User: What is the target, and where does the binder sit on it? Here are the sequences.

Target: AENALKGGACPPRKIVQCLRYEKPKCTSDWQCPDKKKCCRDTCAIKCLNPVAITNPVKVKPGKCPVVYGQCMMLNPPNHCKTDSQCLGDLKCCKSMCGKVCLTPVKA

Starting binder: SLSEAEQIAQMFLVQIAQMAGTGNVFLGKKYADEFVKILKKNGFIELKYLKAIEKYLERNLKNLDKKKDSYLFAMVKEMIRRIRRLIKKAQ

In silico complex, binder last:
Amino acid sequence: AENALKGGACPPRKIVQCLRYEKPKCTSDWQCPDKKKCCRDTCAIKCLNPVAITNPVKVKPGKCPVVYGQCMMLNPPNHCKTDSQCLGDLKCCKSMCGKVCLTPVKA
Amino acid sequence: SLSEAEQIAQMFLVQIAQMAGTGNVFLGKKYADEFVKILKKNGFIELKYLKAIEKYLERNLKNLDKKKDSYLFAMVKEMIRRIRRLIKKAQ
Repeated sequence: AENALKGGACPPRKIVQCLRYEKPKCTSDWQCPDKKKCCRDTCAIKCLNPVAITNPVKVKPGKCPVVYGQCMMLNPPNHCKTDSQCLGDLKCCKSMCGKVCLTPVKA
Repeated sequence: SLSEAEQIAQMFLVQIAQMAGTGNVFLGKKYADEFVKILKKNGFIELKYLKAIEKYLERNLKNLDKKKDSYLFAMVKEMIRRIRRLIKKAQ
């Protein structure tokens, strides 16, 4: 993925299911100065200093909801990559537009 | 199922939030048309589903400030208006 062009990983943050998102300050690591990566930070996307890449985090229980409908946005951003980035029992799921933290449905 | 009907509403609310955050805006009526189209396509236009969706949307509307969240508020309100219209037809 384009976000992996710079070394390191985005800092771990607990992402909530946002009712509003701030306008992204970047769409790729390329737009960020120096070694900063384009990262999700709560309900915003901005350039942050990278951290060391660690072992893969565990998948949370439950299933992602079925996606109904199609994305109406061009180049929709991902708001998470792994379940561990999402607060509480929220899972990182494919939505109509990119990945977001959603309430899981039963397995 | 009722869960699936609410999931469609959830997906449309998530997209509105993302559009507001990125400056991608859509007209409320056109967006509500798409919402209803997806409900019809998946068989969620029976009264029980519509009432569950209305309740779900109303709960989300209560969390919005009409002044601070004017776009989101207007979009959710238009979705509710369309659901209520469908409920009237189904009764």

Reply: The target is pig antileukoproteinase, a protease inhibitor. The 91-residue minibinder lays its first helix across a largely hydrophobic surface that includes target P65, M72, M73, M96, C97 and L102, while its second helix reaches target Y68, G69 and M72. All structures and binding outcomes here are computed, not measured. Each candidate is compared with the baseline, the best design so far.

User: Describe the change in predicted affinity from N24Q.

Reply: Predicted affinity holds steady. This binder loop residue rests against target M73 with either amide side chain, so the extra length adds no new partner. The start remains the baseline.

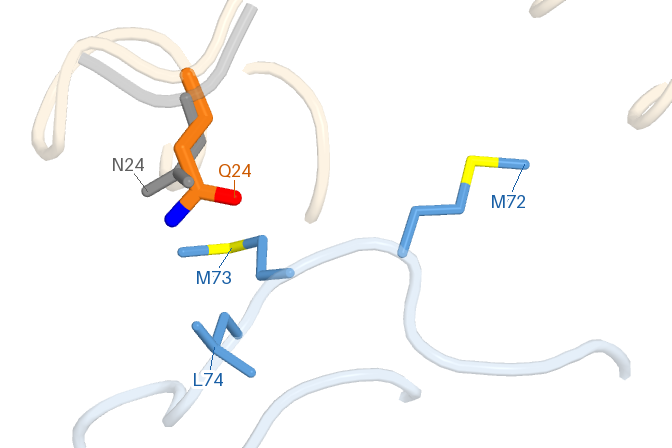
N24Q near target M72, M73 and L74, with the old side chain gray, the new one orange and target residues blue. Each close-up shows one of several predicted models, with close polar atoms joined by dashes; the discussion ignores those that don't recur across predictions.

User: Does N42H leave the target bound more firmly than the baseline does?

Reply: No, about as firmly in the prediction, so the swap is set aside. Asparagine and histidine both meet target Y68 from helix 2, and the ring brings no evident advantage.

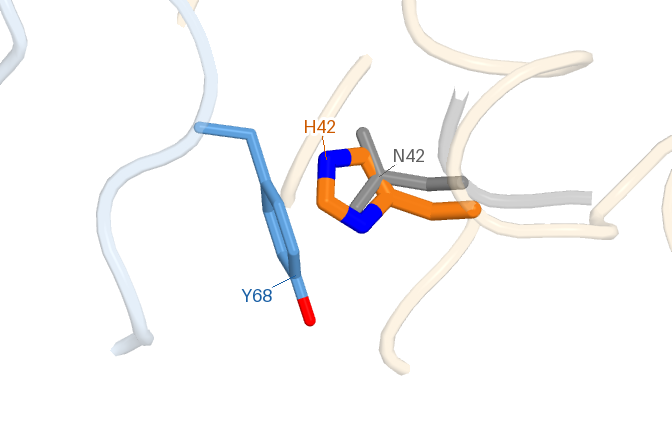
N42H beside target Y68.

User: What do Q18E and G21A together do to affinity?

Reply: They reduce predicted affinity and are dropped. In helix 1, binder Q18 touches target Y21, M73 and H79 and hydrogen-bonds to the C97 backbone, while binder G21 only grazes the target. The candidate has no reliable pose. Glutamate adds a charge and cannot donate a hydrogen bond, which may matter, but neither swap is isolated.

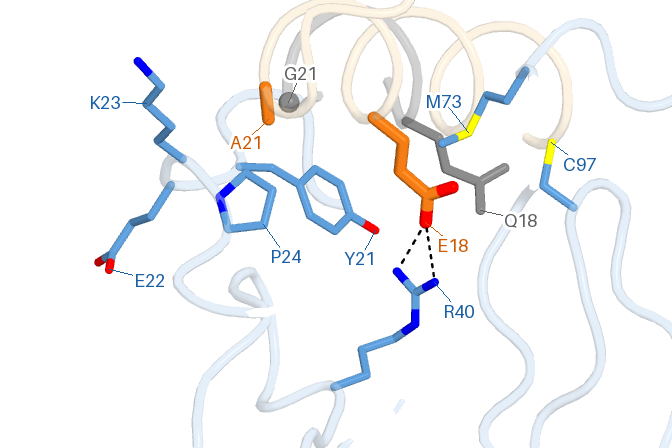
Q18E and G21A with target residues including Y21, P24, M73 and C97.

User: Judge the N24Q, E34N, N42H candidate: does binding drop?

Reply: No, predicted binding climbs slightly, and all three swaps enter the baseline. Binder Q24 keeps target M73 and adds L74, including a hydrogen bond to its backbone. Binder N34 mostly gives up the contact E34 makes with target M72, and H42 stays on target Y68. N24Q and N42H are each neutral alone, so the gain may come from E34N or from the combination.

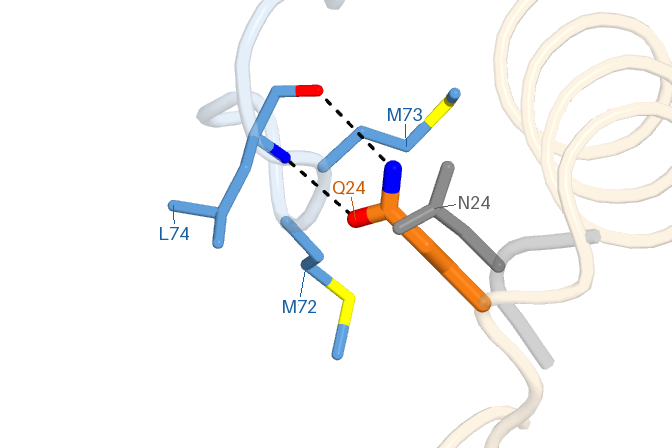
N24Q with target M72, M73 and L74.

User: Any binding benefit from Q15D with H42N?

Reply: None. The pair is a predicted liability, and the baseline stands. Binder Q15, in helix 1, lies among target M72, M96 and C97 and hydrogen-bonds to the M72 backbone, while binder H42 meets target Y68. The new pose is uncertain. Q15D is the likelier culprit, since exchanging asparagine and histidine at position 42 matters little in the starting design.

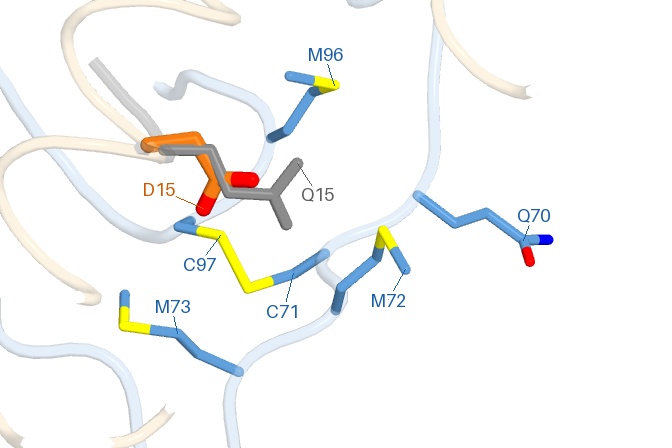
Q15D among target residues including M72, M96 and C97.

User: Does K68Q improve binding to the target?

Reply: No, it's predicted to be roughly neutral and is not kept. Binder K68, in a loop, makes a backbone hydrogen bond to target R20, which Q68 only brushes. That link seems dispensable, though new contacts elsewhere could offset its loss.

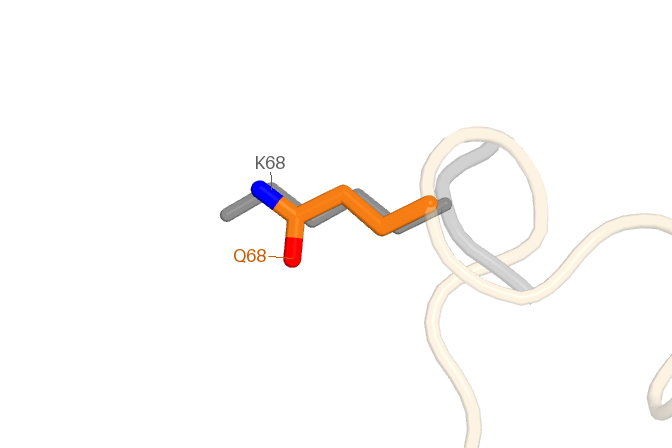
K68Q, with no target residue close enough to draw.

User: Describe how predicted affinity changes with G21Y.

Reply: Predicted affinity rises sharply, giving a new baseline. Glycine at this helix 1 position hardly reaches the target, whereas tyrosine lies against target Y21, P24, P77 and H79. Aromatic rings pair well with prolines and other aromatics, which plausibly explains the gain in this pose. Binder Q18 also gains a hydrogen bond to target H79.

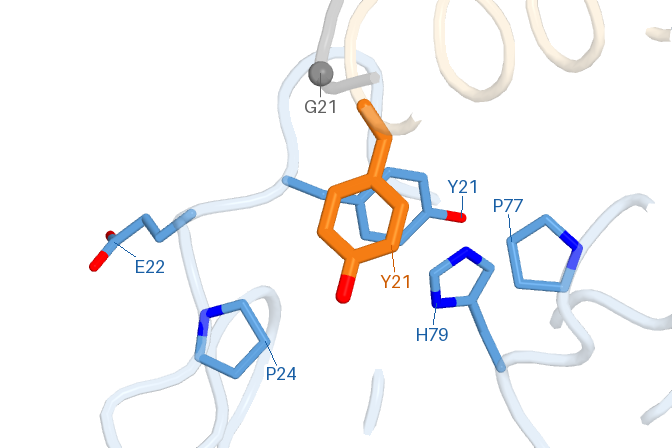
G21Y with target Y21, E22, P24, P77 and H79.

User: Is the target held more firmly with I38V?

Reply: No, less firmly in the model, so isoleucine stays. In helix 2, binder I38 touches target G69, while valine touches both Y68 and G69. Binder L72 loses target R20, but the contacts don't clearly explain the decline.

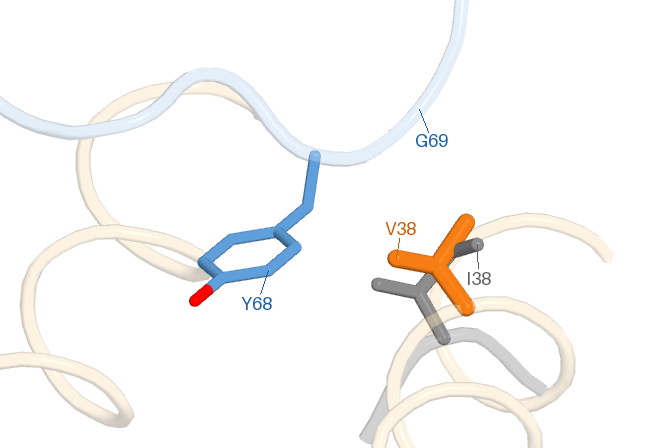
I38V beside target Y68 and G69.

User: What does Q7N do to affinity?

Reply: It reduces predicted affinity and is dropped. Binder Q7, early in helix 1, spans target P65 and V105. Asparagine has the same amide on a shorter stalk and reaches only P65, suggesting that length matters here.

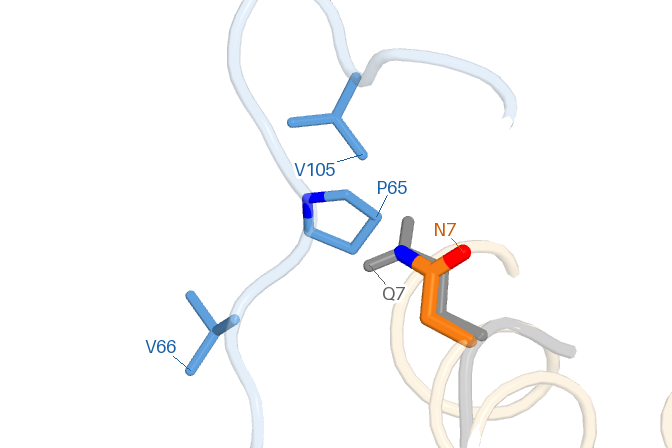
Q7N with target P65, V66 and V105.

User: Judge Q15V, A17V and Y21N together: does binding drop?

Reply: Yes, predicted binding drops steeply, and the baseline is unchanged. These helix 1 swaps remove the amide that bonds to the target M72 backbone, enlarge the alanine facing target L19 and Y21, and take away the ring lying on target P24 and P77. Valine also favors helices less than the residues it replaces. No dependable pose emerges, and the blame can't be divided.

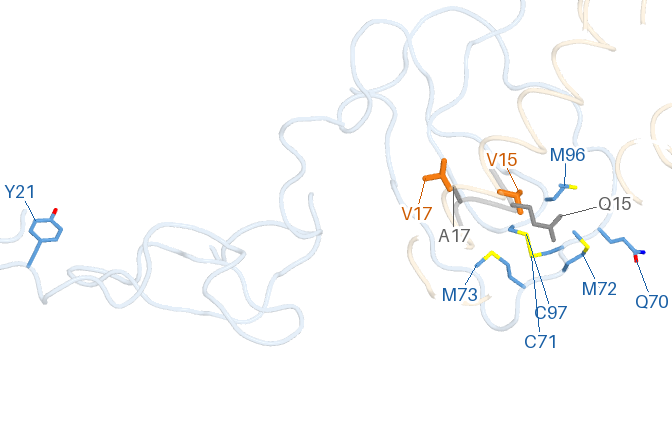
Q15V and A17V with target residues including Y21, M72, M96 and C97.

User: Any binding benefit from Q10Y plus I38V?

Reply: Yes, a predicted benefit, and both are carried forward. In helix 1, binder Q10 hydrogen-bonds to target Q17 and touches L102. Tyrosine covers target Q17, P65, L102 and T103 and bonds to the T103 backbone, offering both a broad ring and a polar tip. Binder position 38 moves from target G69 to Y68. Since I38V alone is unfavorable on the same baseline, Q10Y probably supplies the gain.

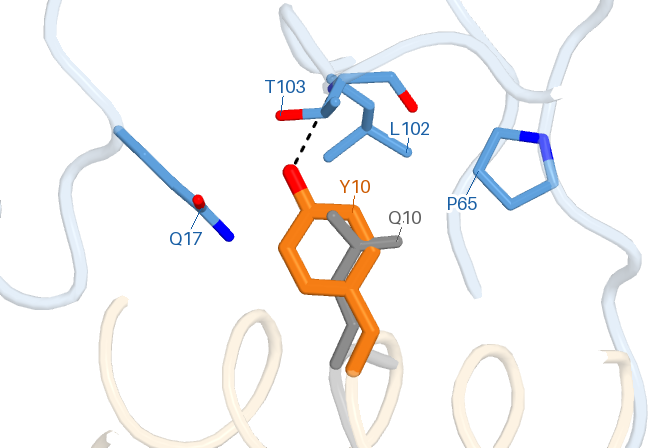
Q10Y with target Q17, P65, L102 and T103.

User: Does combining Q7V, Q18S and H42W improve binding?

Reply: No, it makes predicted binding far worse, and none is kept. Binder Q7 and Q18 hydrogen-bond to the backbone of target V66 and C97, respectively, and binder H42 rests on target Y68. Losing both long amides could be costly, as could the bulky tryptophan, but the candidate can't be placed reliably and the effects are entangled.

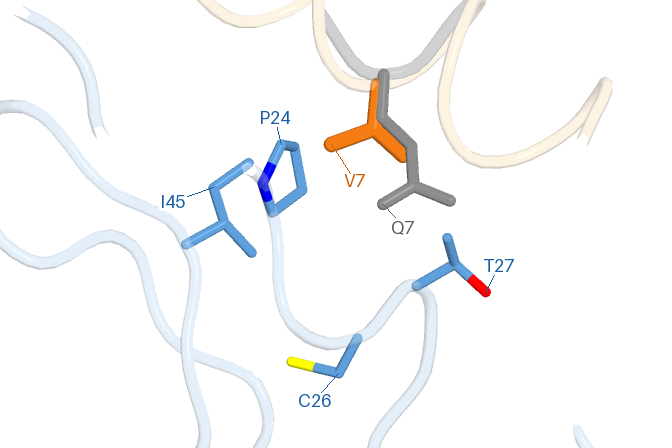
Q7V, with the old binder laid onto the new pose, near target P24, C26, T27 and I45.

User: Describe the effect of D69N on predicted affinity.

Reply: Predicted affinity rises, and this becomes the baseline. The binder loop residue trades a salt bridge with target R20 for a hydrogen bond to target T27, and the pose shifts. Binder L2 and Y10 now meet target E2, and Y10 bonds to the target N3 backbone, while binder V14 leaves target V100. The gain may reflect this whole rearrangement more than any single bond.

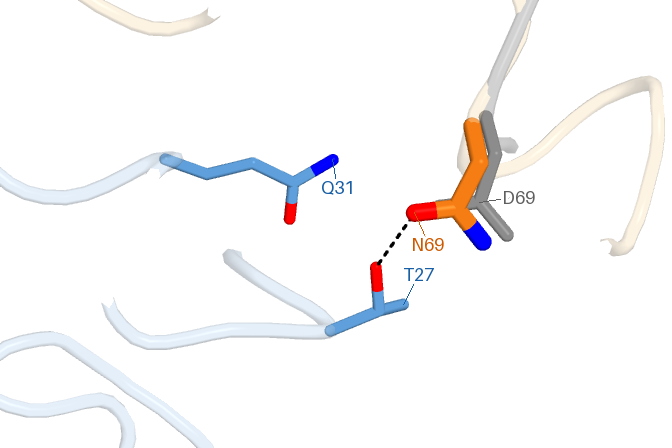
D69N, with the old binder laid onto the new pose, near target T27 and Q31.

User: Does N63K leave the target bound more firmly?

Reply: Yes, more firmly by prediction, so it joins the baseline. In helix 3, both asparagine and lysine merely skim target A1, and binder K68 loses its contact with target T27. The contacts don't account for this gain.

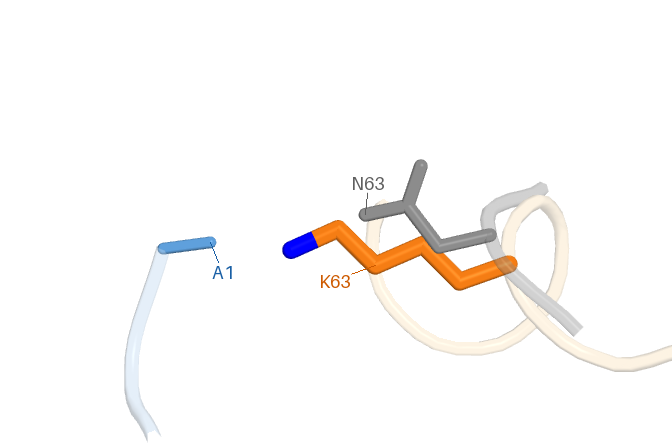
N63K near target A1.

User: What does Y10Q do to affinity?

Reply: It greatly reduces predicted affinity, so tyrosine stays. Binder Y10 lies against target E2, P65 and L102 and hydrogen-bonds to the backbones of N3 and T103. Glutamine makes only glancing contacts. This single swap supports the idea that tyrosine anchors the binder by bridging the two ends of the target chain.

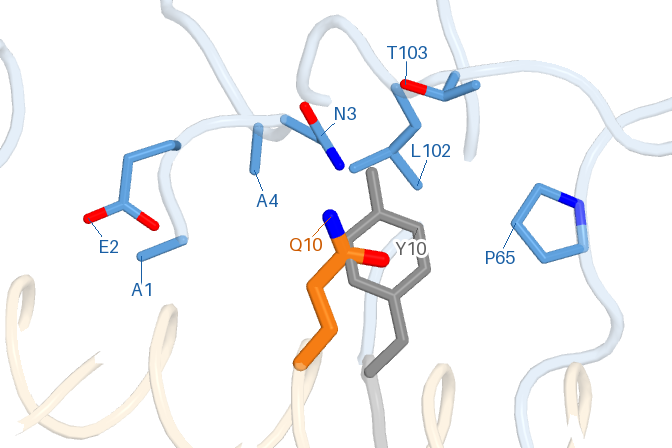
Y10Q with target residues including E2, N3, P65, L102 and T103.

User: Judge the Q18Y candidate: does binding drop?

Reply: Yes, modelled binding drops heavily, and the swap is rejected. In the baseline, binder Q18 touches target W30 and hydrogen-bonds to the C97 backbone. Tyrosine yields no trustworthy pose, perhaps because its rigid ring cannot fit where the slender amide does.

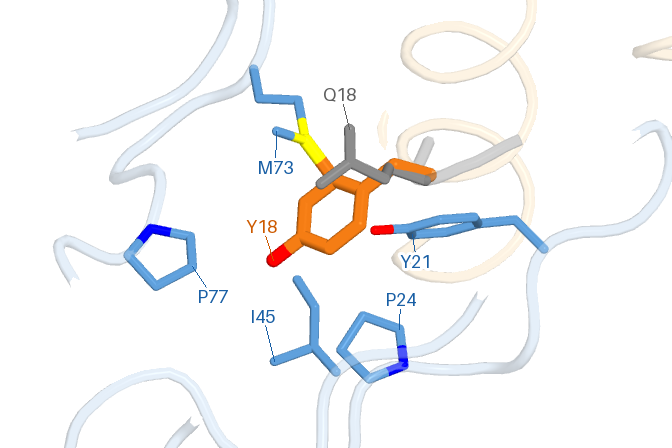
Q18Y, with the old binder laid onto the new pose, near target Y21, P24, I45, M73 and P77.

User: Any binding benefit from Q7W?

Reply: None. It's a large predicted liability, so glutamine stays. Tryptophan keeps target P65 and the V66 backbone bond, but exchanges packing against V66 and V105 for L102. The pose shifts, and binder S1 and L2 lose target K106 and E2. With asparagine also unfavorable, this position seems to need reach without bulk.

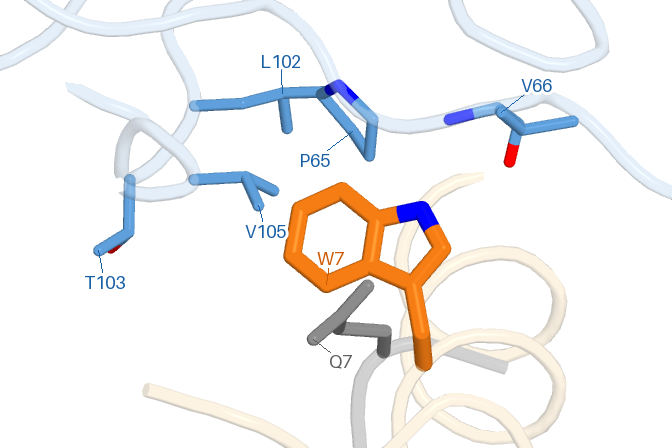
Q7W with target P65, V66, L102, T103 and V105.

User: Does Q15D alone improve binding?

Reply: No, it makes predicted binding much worse and is discarded. Binder Q15 still bonds to the target M72 backbone and nestles against M96 and C97, whereas aspartate leaves the pose unresolved. It is shorter, lacks a side-chain hydrogen-bond donor and would put a charge among methionines, any of which could explain the loss.

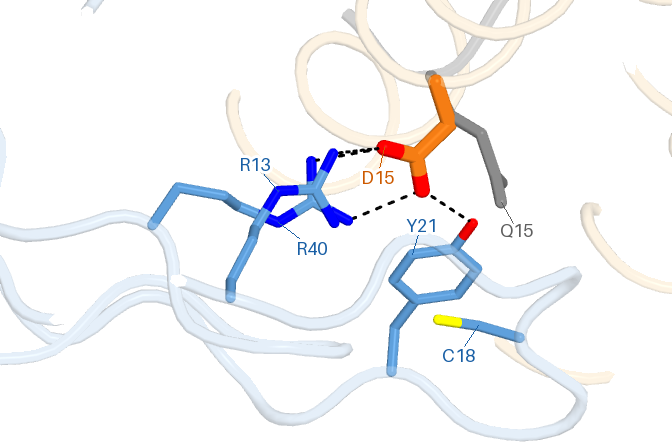
Q15D, with the old binder laid onto the new pose, near target R13, C18, Y21 and R40.

User: Describe the change in predicted affinity from Y21G in the binder.

Reply: Predicted affinity holds steady, and the baseline keeps tyrosine. Binder Y21 now touches target Q31, C32 and P33. Glycine loses those contacts but retains the backbone-to-backbone hydrogen bond with target W30, which needs no side chain. The ring, so valuable in the earlier pose, appears dispensable in this one.

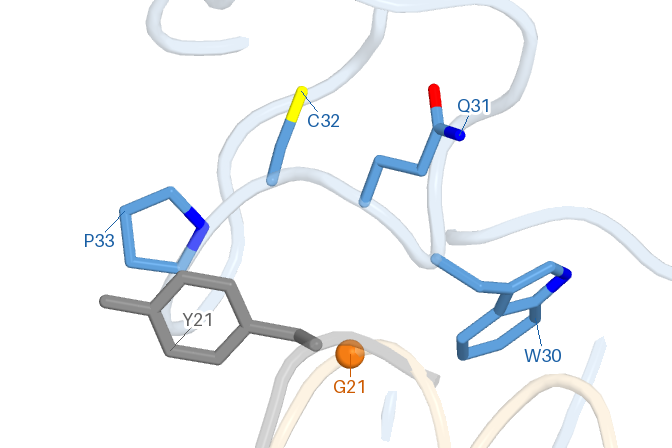
Y21G with target W30, Q31, C32 and P33.

User: Which design comes out best overall?

Reply: The one carrying Q10Y, G21Y, N24Q, E34N, I38V, N42H, N63K and D69N. It is predicted to bind far better than the start, and its interface is modelled with confidence.

Final binder: SLSEAEQIAYMFLVQIAQMAYTGQVFLGKKYADNFVKVLKKHGFIELKYLKAIEKYLERNLKKLDKKKNSYLFAMVKEMIRRIRRLIKKAQ

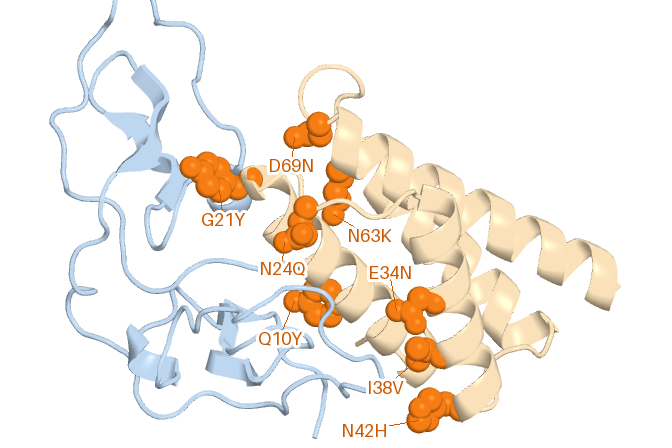
The final complex, with the target pale blue, the binder pale orange and side chains that differ from the start as orange spheres.

User: What does this target want from a binder?

Reply: The predictions favor a first helix that combines hydrophobic packing with hydrogen bonds to the target's backbone. That means glutamine at binder positions 7, 15 and 18, reaching target V66, M72 and C97, and tyrosine at position 10, lying on target P65 and L102 while bonding to N3 and T103. Binder M11, F12 and M19 supply nonpolar contact with target M96 and M73, though no swap tests them.

Other preferences depend on context. Tyrosine at binder position 21 helps greatly when it faces the target's proline and aromatic patch, but little after the pose shifts. Asparagine is favored over aspartate at binder position 69, and lysine over asparagine at 63 for unclear reasons, while positions 24, 42 and 68 tolerate the polar swaps tried singly.

The predictions argue against aspartate at binder position 15, a large ring at 7 or 18, a shorter amide at 7, and giving up the tyrosine at 10.